The target is 8-oxo-dGTP diphosphatase from Acidobacteriaceae, a type of enzyme that clears oxidized nucleotides, and the binder is a nanobody. All structures and outcomes here are computed estimates, not measurements.

Target sequence: MAKTHAPGPALRFVAAALIVRDKEVLIGQRRADQAMASLWEFPGGKIEPGESAQEALARELTEELGIQAEVGPAVTRIRHHYRHGGAVDLQFFAVRAFAGEINNQIYQQVRWVRLEDLPGYDFLAADRGLIRDLAAGKYL

Starting nanobody, numbered sequentially rather than by an antibody scheme: EVQLVESGGGQVETGGSLRLSCQASGSISSLGFMAWFRQRPGKEREFVATIRKSNGKTTYGSSVKGRFTISRDNAKSTVYLQMNSLKPEDTAVYYCYALGSSSMSWGQGTQVTVSS

Here is the predicted structure of the unmutated complex.
């Protein structure tokens, strides 16, 4: 779990994974004791100085889920501005293959969810447009 | 290109200790992340421990937390796994893993066997 207050620009750069199996995607529920508690998100995290987006995502998936993913080009990229301050630049990558077993290190729970069922989950605000697109069959 | 060589594996009795080493060579200046994984008999490869180059942050699998310690010596380009209070369930091939900006490398593995 990383809470980031970067000095300087109000824009954070994040890489996130659409880990896909058979028209399902893996989602994680944030812990009750962290910011945006109990909302759902896609696994990922902040891109650190000196990392590519793919590097950051591969590292985050190992730290969060204990897996080694092959990460290719971004599937989509979203910039979201929060009304109460700050912004996030999100790059989403399809992950269709990985080594290791999912070993949840940070979420209350993880679930494999059919794409059409994603709108039934309470996702982070930045993800809501993507959820509609995924449920409509886009990107995957 | 990065090459990884593990050492320090062997046989030890329950309750014993081993220290694994992983020496990196080649284009190592771009490495940002190193880790240990293991593959137990009949199981998928699983996460053991990670260490970041940038800030030294470590993470551990729940089955080894408190017993294993990952560390590194930047001058020797070496990452260590100190394994204490070993159990038969820790028997596995242990693999070193390194991730950099343009490369991802696995070692060949070193066998650890913990007897009852």
């Amino acid at each position: 779990m990383a809470k980031t207050h970067a000095p300087g620009p109000a824009l954070r750069f994040v890489a996130a994974a659409l880990i896909v199996r058979d028209k399902e995607v893996l989602i994680g529920q944030r812990r009750a004791d962290q910011a945006m508690a109990s909302l759902w998100e896609f696994p990922g995290g902040k891109i650190e100085p000196g990392e590519s987006a793919q590097e950051a995502l591969a590292r985050e998936l190992t730290e969060e889920l204990g897996i080694q993913a092959e990460v290719g080009p971004a599937v989509t990229r979203i910039r979201h501005h929060y009304r109460h301050g700050g912004a996030v630049d999100l790059q989403f990558f399809a992950v269709r293959a990985f080594a290791g077993e999912i070993n949840n290190q940070i979420y209350q729970q993880v679930r494999w969810v059919r794409l059409e069922d994603l709108p039934g989950y309470d996702f982070l605000a930045a993800d809501r447009g993507l959820i509609r697109d995924l449920a409509a069959g886009k990107y995957l | 290109e990065v090459q990884l060589v593990e050492s320090g594996g062997g046989q030890v009795e329950t309750g014993g200790s081993l220290r694994l080493s992983c020496q990196a060579s080649g284009s190592i200046s771009s490495l940002g992340f190193m880790a240990w994984f293991r593959q137990r008999p009949g199981k998928e490869r699983e996460f053991v421990a990670t260490i970041r180059k940038s800030n030294g942050k470590t993470t551990y699998g729940s089955s080894v937390k408190g017993r294993f310690t990952i560390s590194r010596d930047n001058a020797k380009s070496t990452v260590y796994l100190q394994m204490n209070s070993l159990k038969p369930e820790d028997t596995a091939v242990y693999y070193c893993y390194a991730l950099g900006s343009s490369s991802m490398s696995w070692g060949q593995g070193t066998q650890v066997t913990v007897s009852s």

The site centers on a target helix carrying E55, A58, R59, E60, T62 and E63, flanked by a loop around E48 and a strand around Q68. Each step edits the parent sequence, meaning the best nanobody so far.

Problem: Binder T59, in CDR2, rests against target E63, while S101, in CDR3, hydrogen-bonds through its backbone to target E55. What do T59I and S101G do together?

Solution: The pair is predicted to diminish binding, so the parent sequence stays. No reliable pose emerges, leaving the blame unassigned.

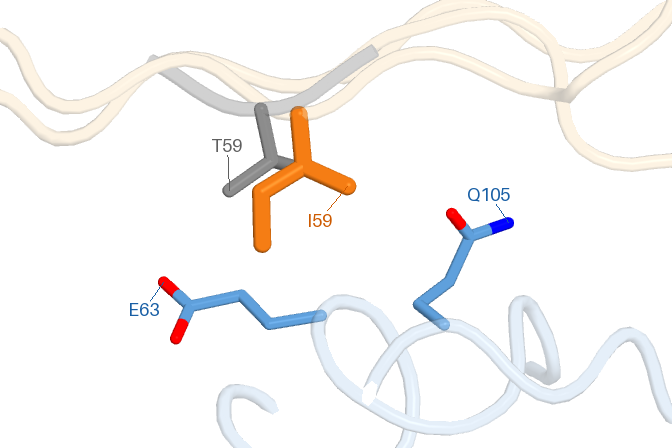
T59I beside target E63 and Q105, with the old side chain gray, the new one orange and target residues blue. Each close-up shows one of several predicted models, with close polar atoms joined by dashes; the description keeps to bonds found in a majority of the models.

Problem: In CDR3, L99 lies against target A58 and R59, and S103 has no lasting contact. How do L99I and S103P fare?

Solution: They score above the parent sequence, and both carry forward. I99 keeps those partners and adds target E55, while P103 makes no consistent contact. Isoleucine may fit the helix better, or proline may stiffen the loop.

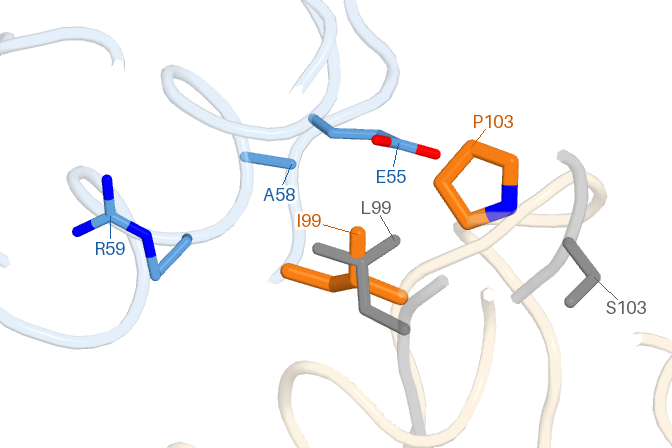
L99I and S103P, with target E55, A58 and R59.

Problem: K53, in CDR2, has no regular partner on the target. What happens when K53M removes its charge?

Solution: Predicted binding diminishes sharply, and the edit is dropped. The variant cannot be placed with confidence, which the contacts do not explain.

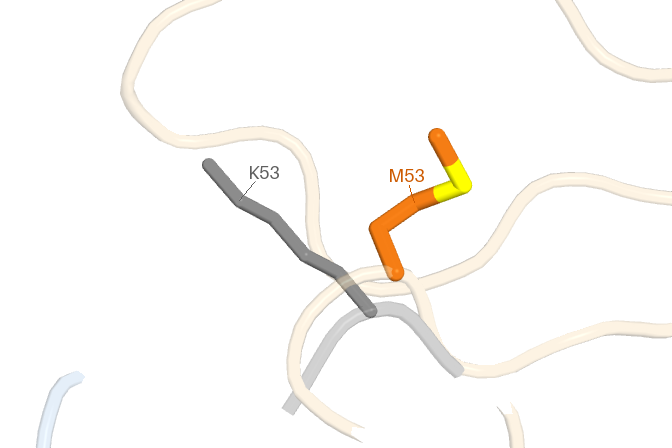
K53M laid onto the earlier design's pose, with no target residue near enough to draw.

Problem: F33, in CDR1, covers target R59, T62 and E63, and Y97, in CDR3, meets target Q68. What if F33Y adds a hydroxyl while Y97F removes one?

Solution: The variant scores far below the parent sequence and is set aside. It has no dependable pose, and either edit could be responsible.

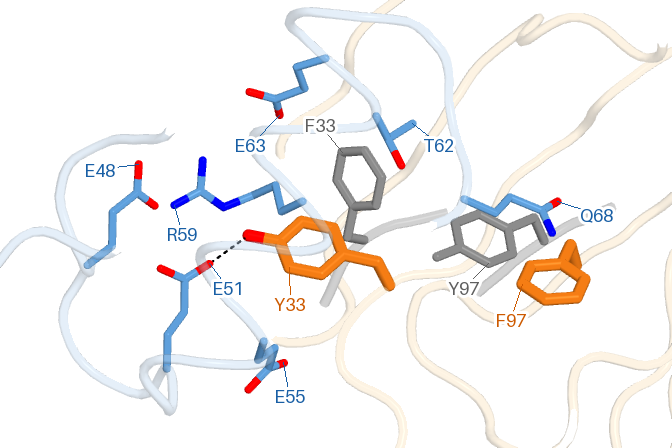
F33Y and Y97F, with target E48, E51, E55, R59, T62, E63 and Q68.

Problem: R52, in CDR2, forms salt bridges with target E48 and E63 while lying against the similarly charged R59. Binder Y97 touches target Q68, and S29, in CDR1, has no stable contact. What comes of S29D, R52F and Y97P?

Solution: They are predicted to diminish binding greatly, and none is kept. No convincing pose forms. Phenylalanine cannot make salt bridges and proline may distort the base of CDR3, but their effects cannot be separated.

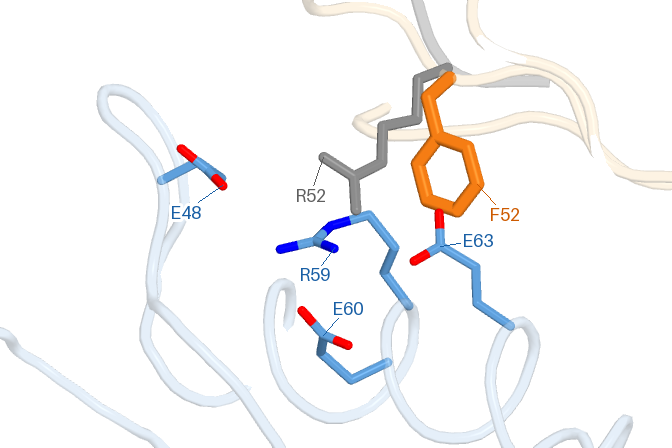
R52F laid onto the earlier design's pose, with target E48, R59, E60 and E63.

Problem: Binder F33 still covers target R59, T62 and E63. T50, in CDR2, only grazes T62 and E63, and G100, in CDR3, has no lasting contact. What do F33S, T50I and G100R change?

Solution: They give a large predicted boost to binding, and all carry forward. The pose shifts: S33 touches only target R59, I50 presses against T62 and E63, and R100 brushes A58 and A69. Binder R52 gains a salt bridge to target E60, and framework F47 reaches T62, though framework F37 loses T62 and G66. Removing the ring may let the nanobody reseat while isoleucine takes over its packing, but the credit belongs to the group.

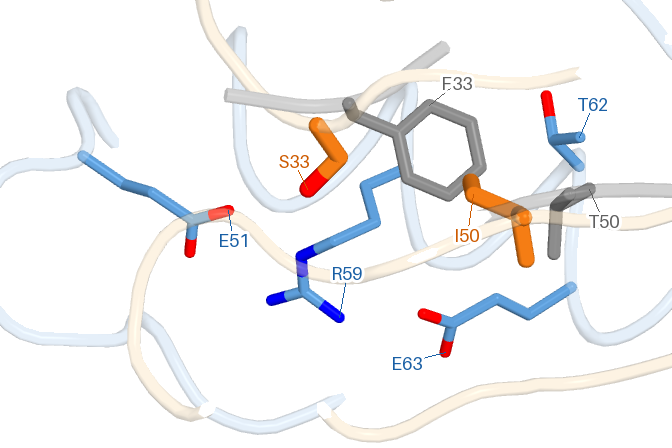
F33S and T50I, with target E51, R59, T62 and E63.

Problem: Binder P103 now rests on target A69 and E70. What does reverting it with P103S do?

Solution: The variant scores about level with the parent sequence, so P103 stays. Serine holds no consistent contact, suggesting that proline's packing on the strand is dispensable.

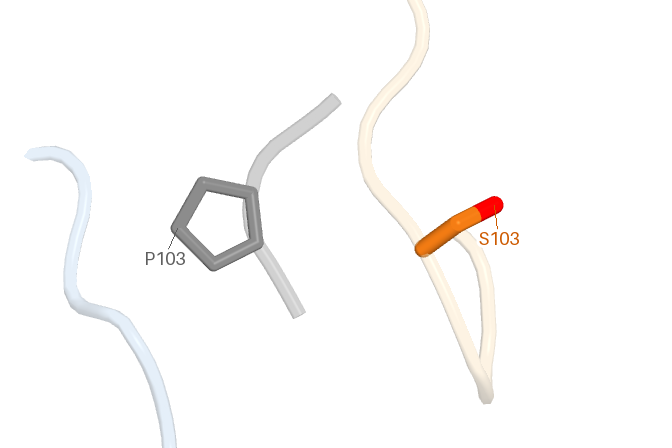
P103S, with the old binder laid onto the new pose and no target residue near enough to draw.

Problem: Binder S33 touches target R59. How does S33Y fare?

Solution: It scores far below the parent sequence and is discarded. Tyrosine reaches target E51 and E55 as well as R59, but binder S54, I99 and S101 lose their respective contacts with target E48, T62 and Q54. The bulky ring probably disturbs how the neighboring loops sit.

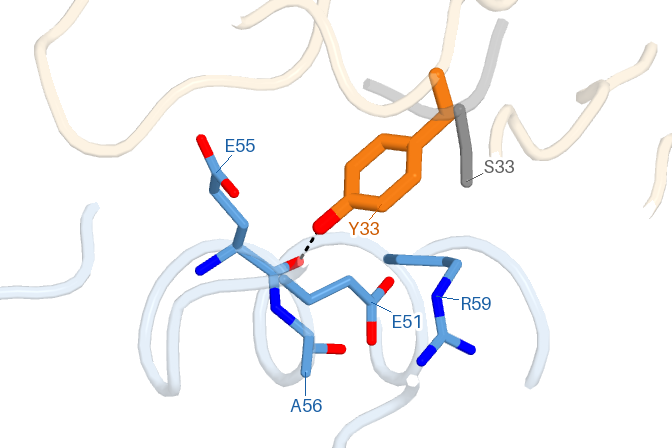
S33Y, with target E51, E55, A56 and R59.

Problem: Binder I99 lies against target A58, R59 and T62. What follows from the polar edit I99N?

Solution: It is predicted to diminish binding, so I99 remains. Asparagine hydrogen-bonds to the backbone of target E55 but gives up isoleucine's contacts, and binder S101 loses a backbone hydrogen bond with target V71. This patch of helix seems to prefer nonpolar packing.

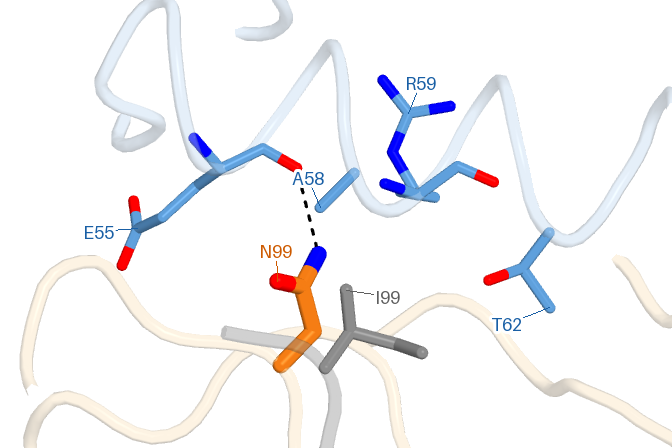
I99N, with target E55, A58, R59 and T62.

Problem: Binder S33 touches target R59, N55 in CDR2 grazes target E48, and S102 in CDR3 hydrogen-bonds to target E70. What about S33D, N55D and S102L?

Solution: Predicted binding diminishes steeply, and the parent sequence stands. D33 forms a salt bridge with target R59 but sits near the negative E51, while D55 and L102 hold no lasting contacts. Repulsion and the lost hydrogen bond may both contribute.

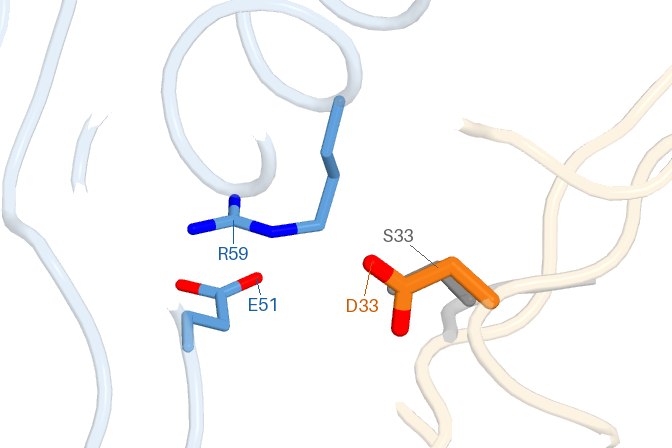
S33D, with target E51 and R59.

Problem: Binder R52 pairs with target E48, E60 and E63, yet lies against the positive R59. What does reversing its charge with R52E do?

Solution: The edit scores far below the parent sequence and is rejected. Glutamate makes a salt bridge with target R59 but faces the like charges of E48 and E63. The acidic cluster apparently matters more than the arginine within it.

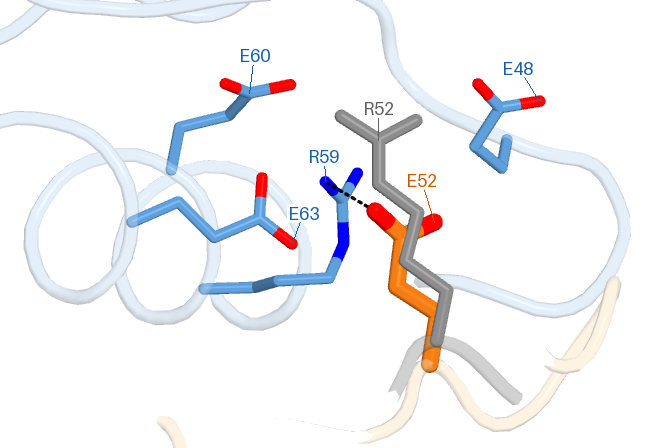
R52E, with target E48, R59, E60 and E63.

Problem: Binder R52 engages that same cluster, and nearby S54 touches target E48. Binder S101 meets target Q54 and shares a backbone hydrogen bond with V71. How do R52M, S54R and S101R fare?

Solution: They are predicted to diminish binding heavily, and none carries forward. No trustworthy pose results. Losing the R52 salt bridges is a plausible cause, though the new arginines could also crowd the interface.

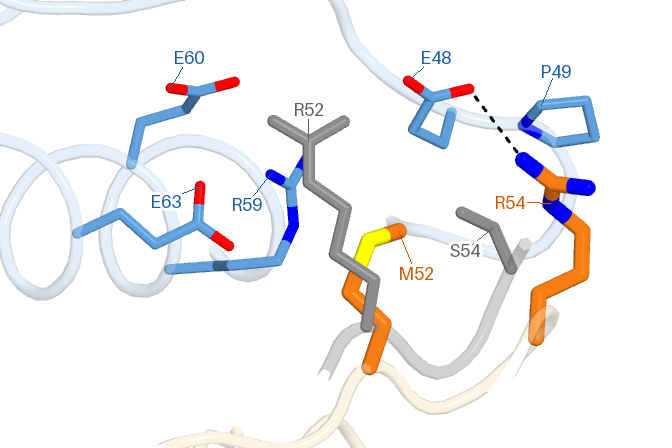
R52M and S54R, with target E48, P49, R59, E60 and E63.

Problem: Binder S33, S54 and Y97 touch target R59, E48 and Q68, respectively. What happens with S33A, S54E and Y97W?

Solution: Predicted binding is about unchanged, and the parent sequence stays. A33 keeps target R59, E54 skims P49, and W97 reaches T62 as well as Q68, while binder I50 loses E63. Gains and losses may cancel.

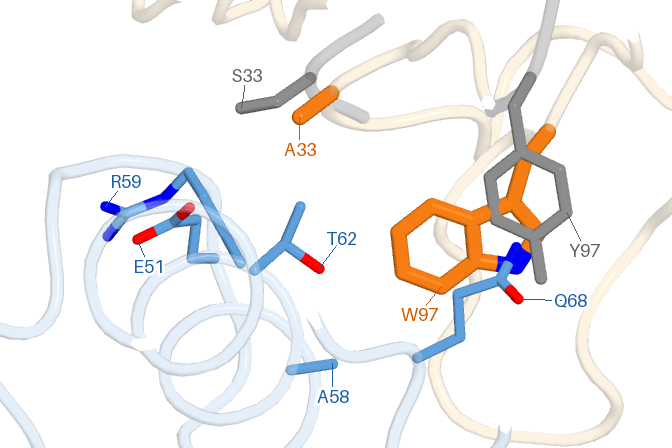
Y97W and S33A, with target E51, A58, R59, T62 and Q68.

Problem: Binder Y97 leans on target Q68. What does trading its ring for a branched chain with Y97L do?

Solution: It is predicted to boost binding and joins the parent sequence. Leucine only brushes Q68. Binder F37 and W106 lose Q68, and F37 gains target T62 as I99 loses it. The smaller side chain may let the framework settle against the helix, though the contacts give no clear explanation.

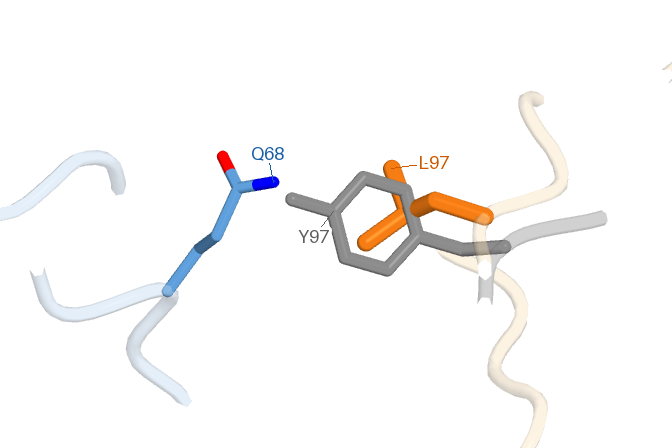
Y97L, with target Q68.

Problem: Binder S33 touches target R59, while N55 and R100 graze target E48 and A58, respectively. What do S33N, N55D and R100N bring?

Solution: The variant scores roughly even with the parent sequence and is not adopted. N33 keeps target R59 and hydrogen-bonds to E51, D55 has no regular partner, and N100 skims E55 and A58. Framework R45 adds a backbone hydrogen bond with target E101, yet the new bonds yield no net predicted gain.

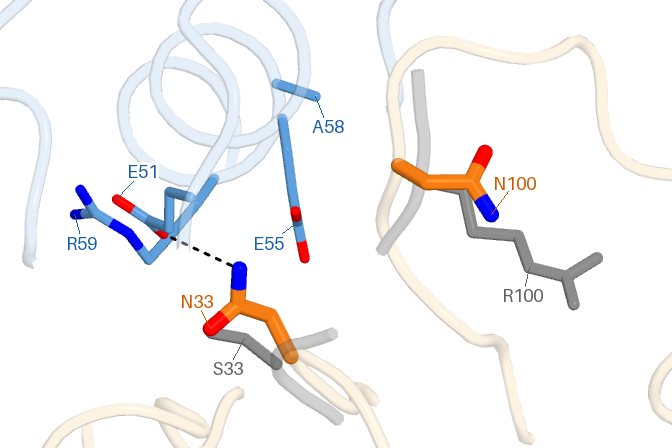
S33N and R100N, with target E51, E55, A58 and R59.

Problem: Binder K53 now just reaches target G50. What is the effect of K53R, which keeps the charge?

Solution: Predicted binding holds steady, and K53 stays. Arginine hydrogen-bonds to the backbone of G50. Set beside K53M, this hints that positive charge matters here, although that edit was made in an earlier parent sequence.

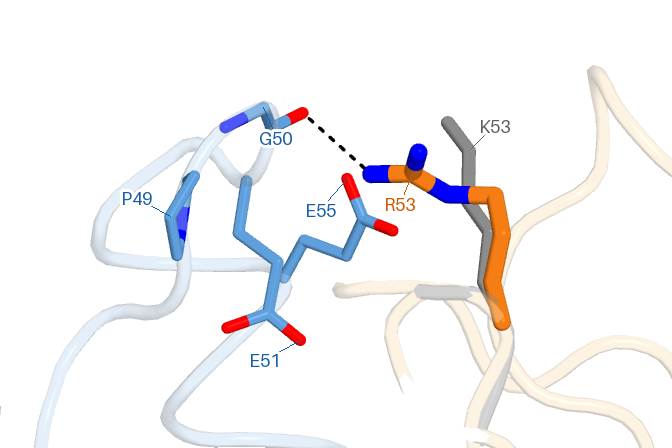
K53R, with target P49, G50, E51 and E55.

Problem: Binder S101 sits against target Q54. What happens when S101A removes its hydroxyl?

Solution: The edit scores on a par with the parent sequence, which is retained. Alanine keeps Q54 and makes a backbone hydrogen bond with target V71, so the hydroxyl appears unnecessary.

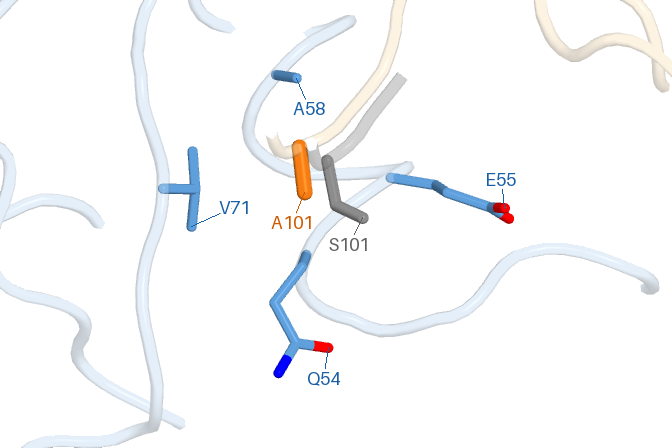
S101A, with target Q54, E55, A58 and V71.

The best design overall carries F33S, T50I, Y97L, L99I, G100R and S103P. It scores far above the starting nanobody, and its interface is predicted with confidence.

Final sequence: EVQLVESGGGQVETGGSLRLSCQASGSISSLGSMAWFRQRPGKEREFVAIIRKSNGKTTYGSSVKGRFTISRDNAKSTVYLQMNSLKPEDTAVYYCLAIRSSPMSWGQGTQVTVSS

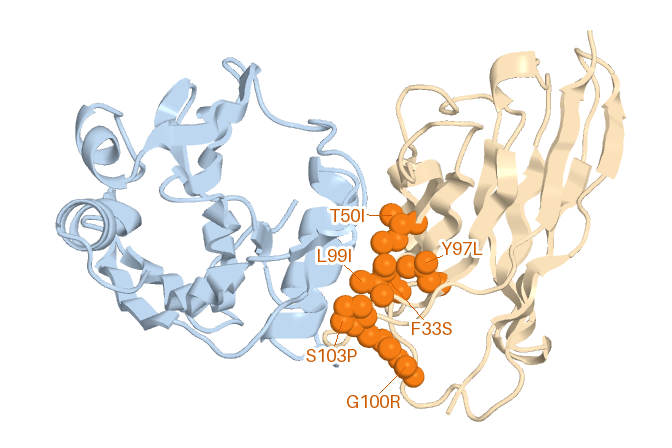
The final complex, with the target pale blue, the binder pale orange and side chains that differ from the start as orange spheres.

Against this target, the predictions favor arginine at binder position 52, facing target E48, E60 and E63, with lysine or arginine next to it at 53. They also favor nonpolar packing along the helix: binder I50 on target T62 and E63, binder I99 on target A58 and R59, and framework F37 and F47 on target T62.

Binder position 33 does best with a small, uncharged side chain beside target R59. Serine serves, and alanine and asparagine appear tolerated in combination with other edits. Leucine is preferred over tyrosine at binder position 97, while 101 accepts serine or alanine and 103 accepts proline or serine.

The predictions argue against replacing binder R52, putting tyrosine at 33, swapping K53 for methionine or trading I99 for polar asparagine. Aspartate at 33 is also suspect, though it is never tried alone. An added contact or hydrogen bond does not by itself promise stronger predicted binding, especially when it costs charge pairing or helix packing elsewhere.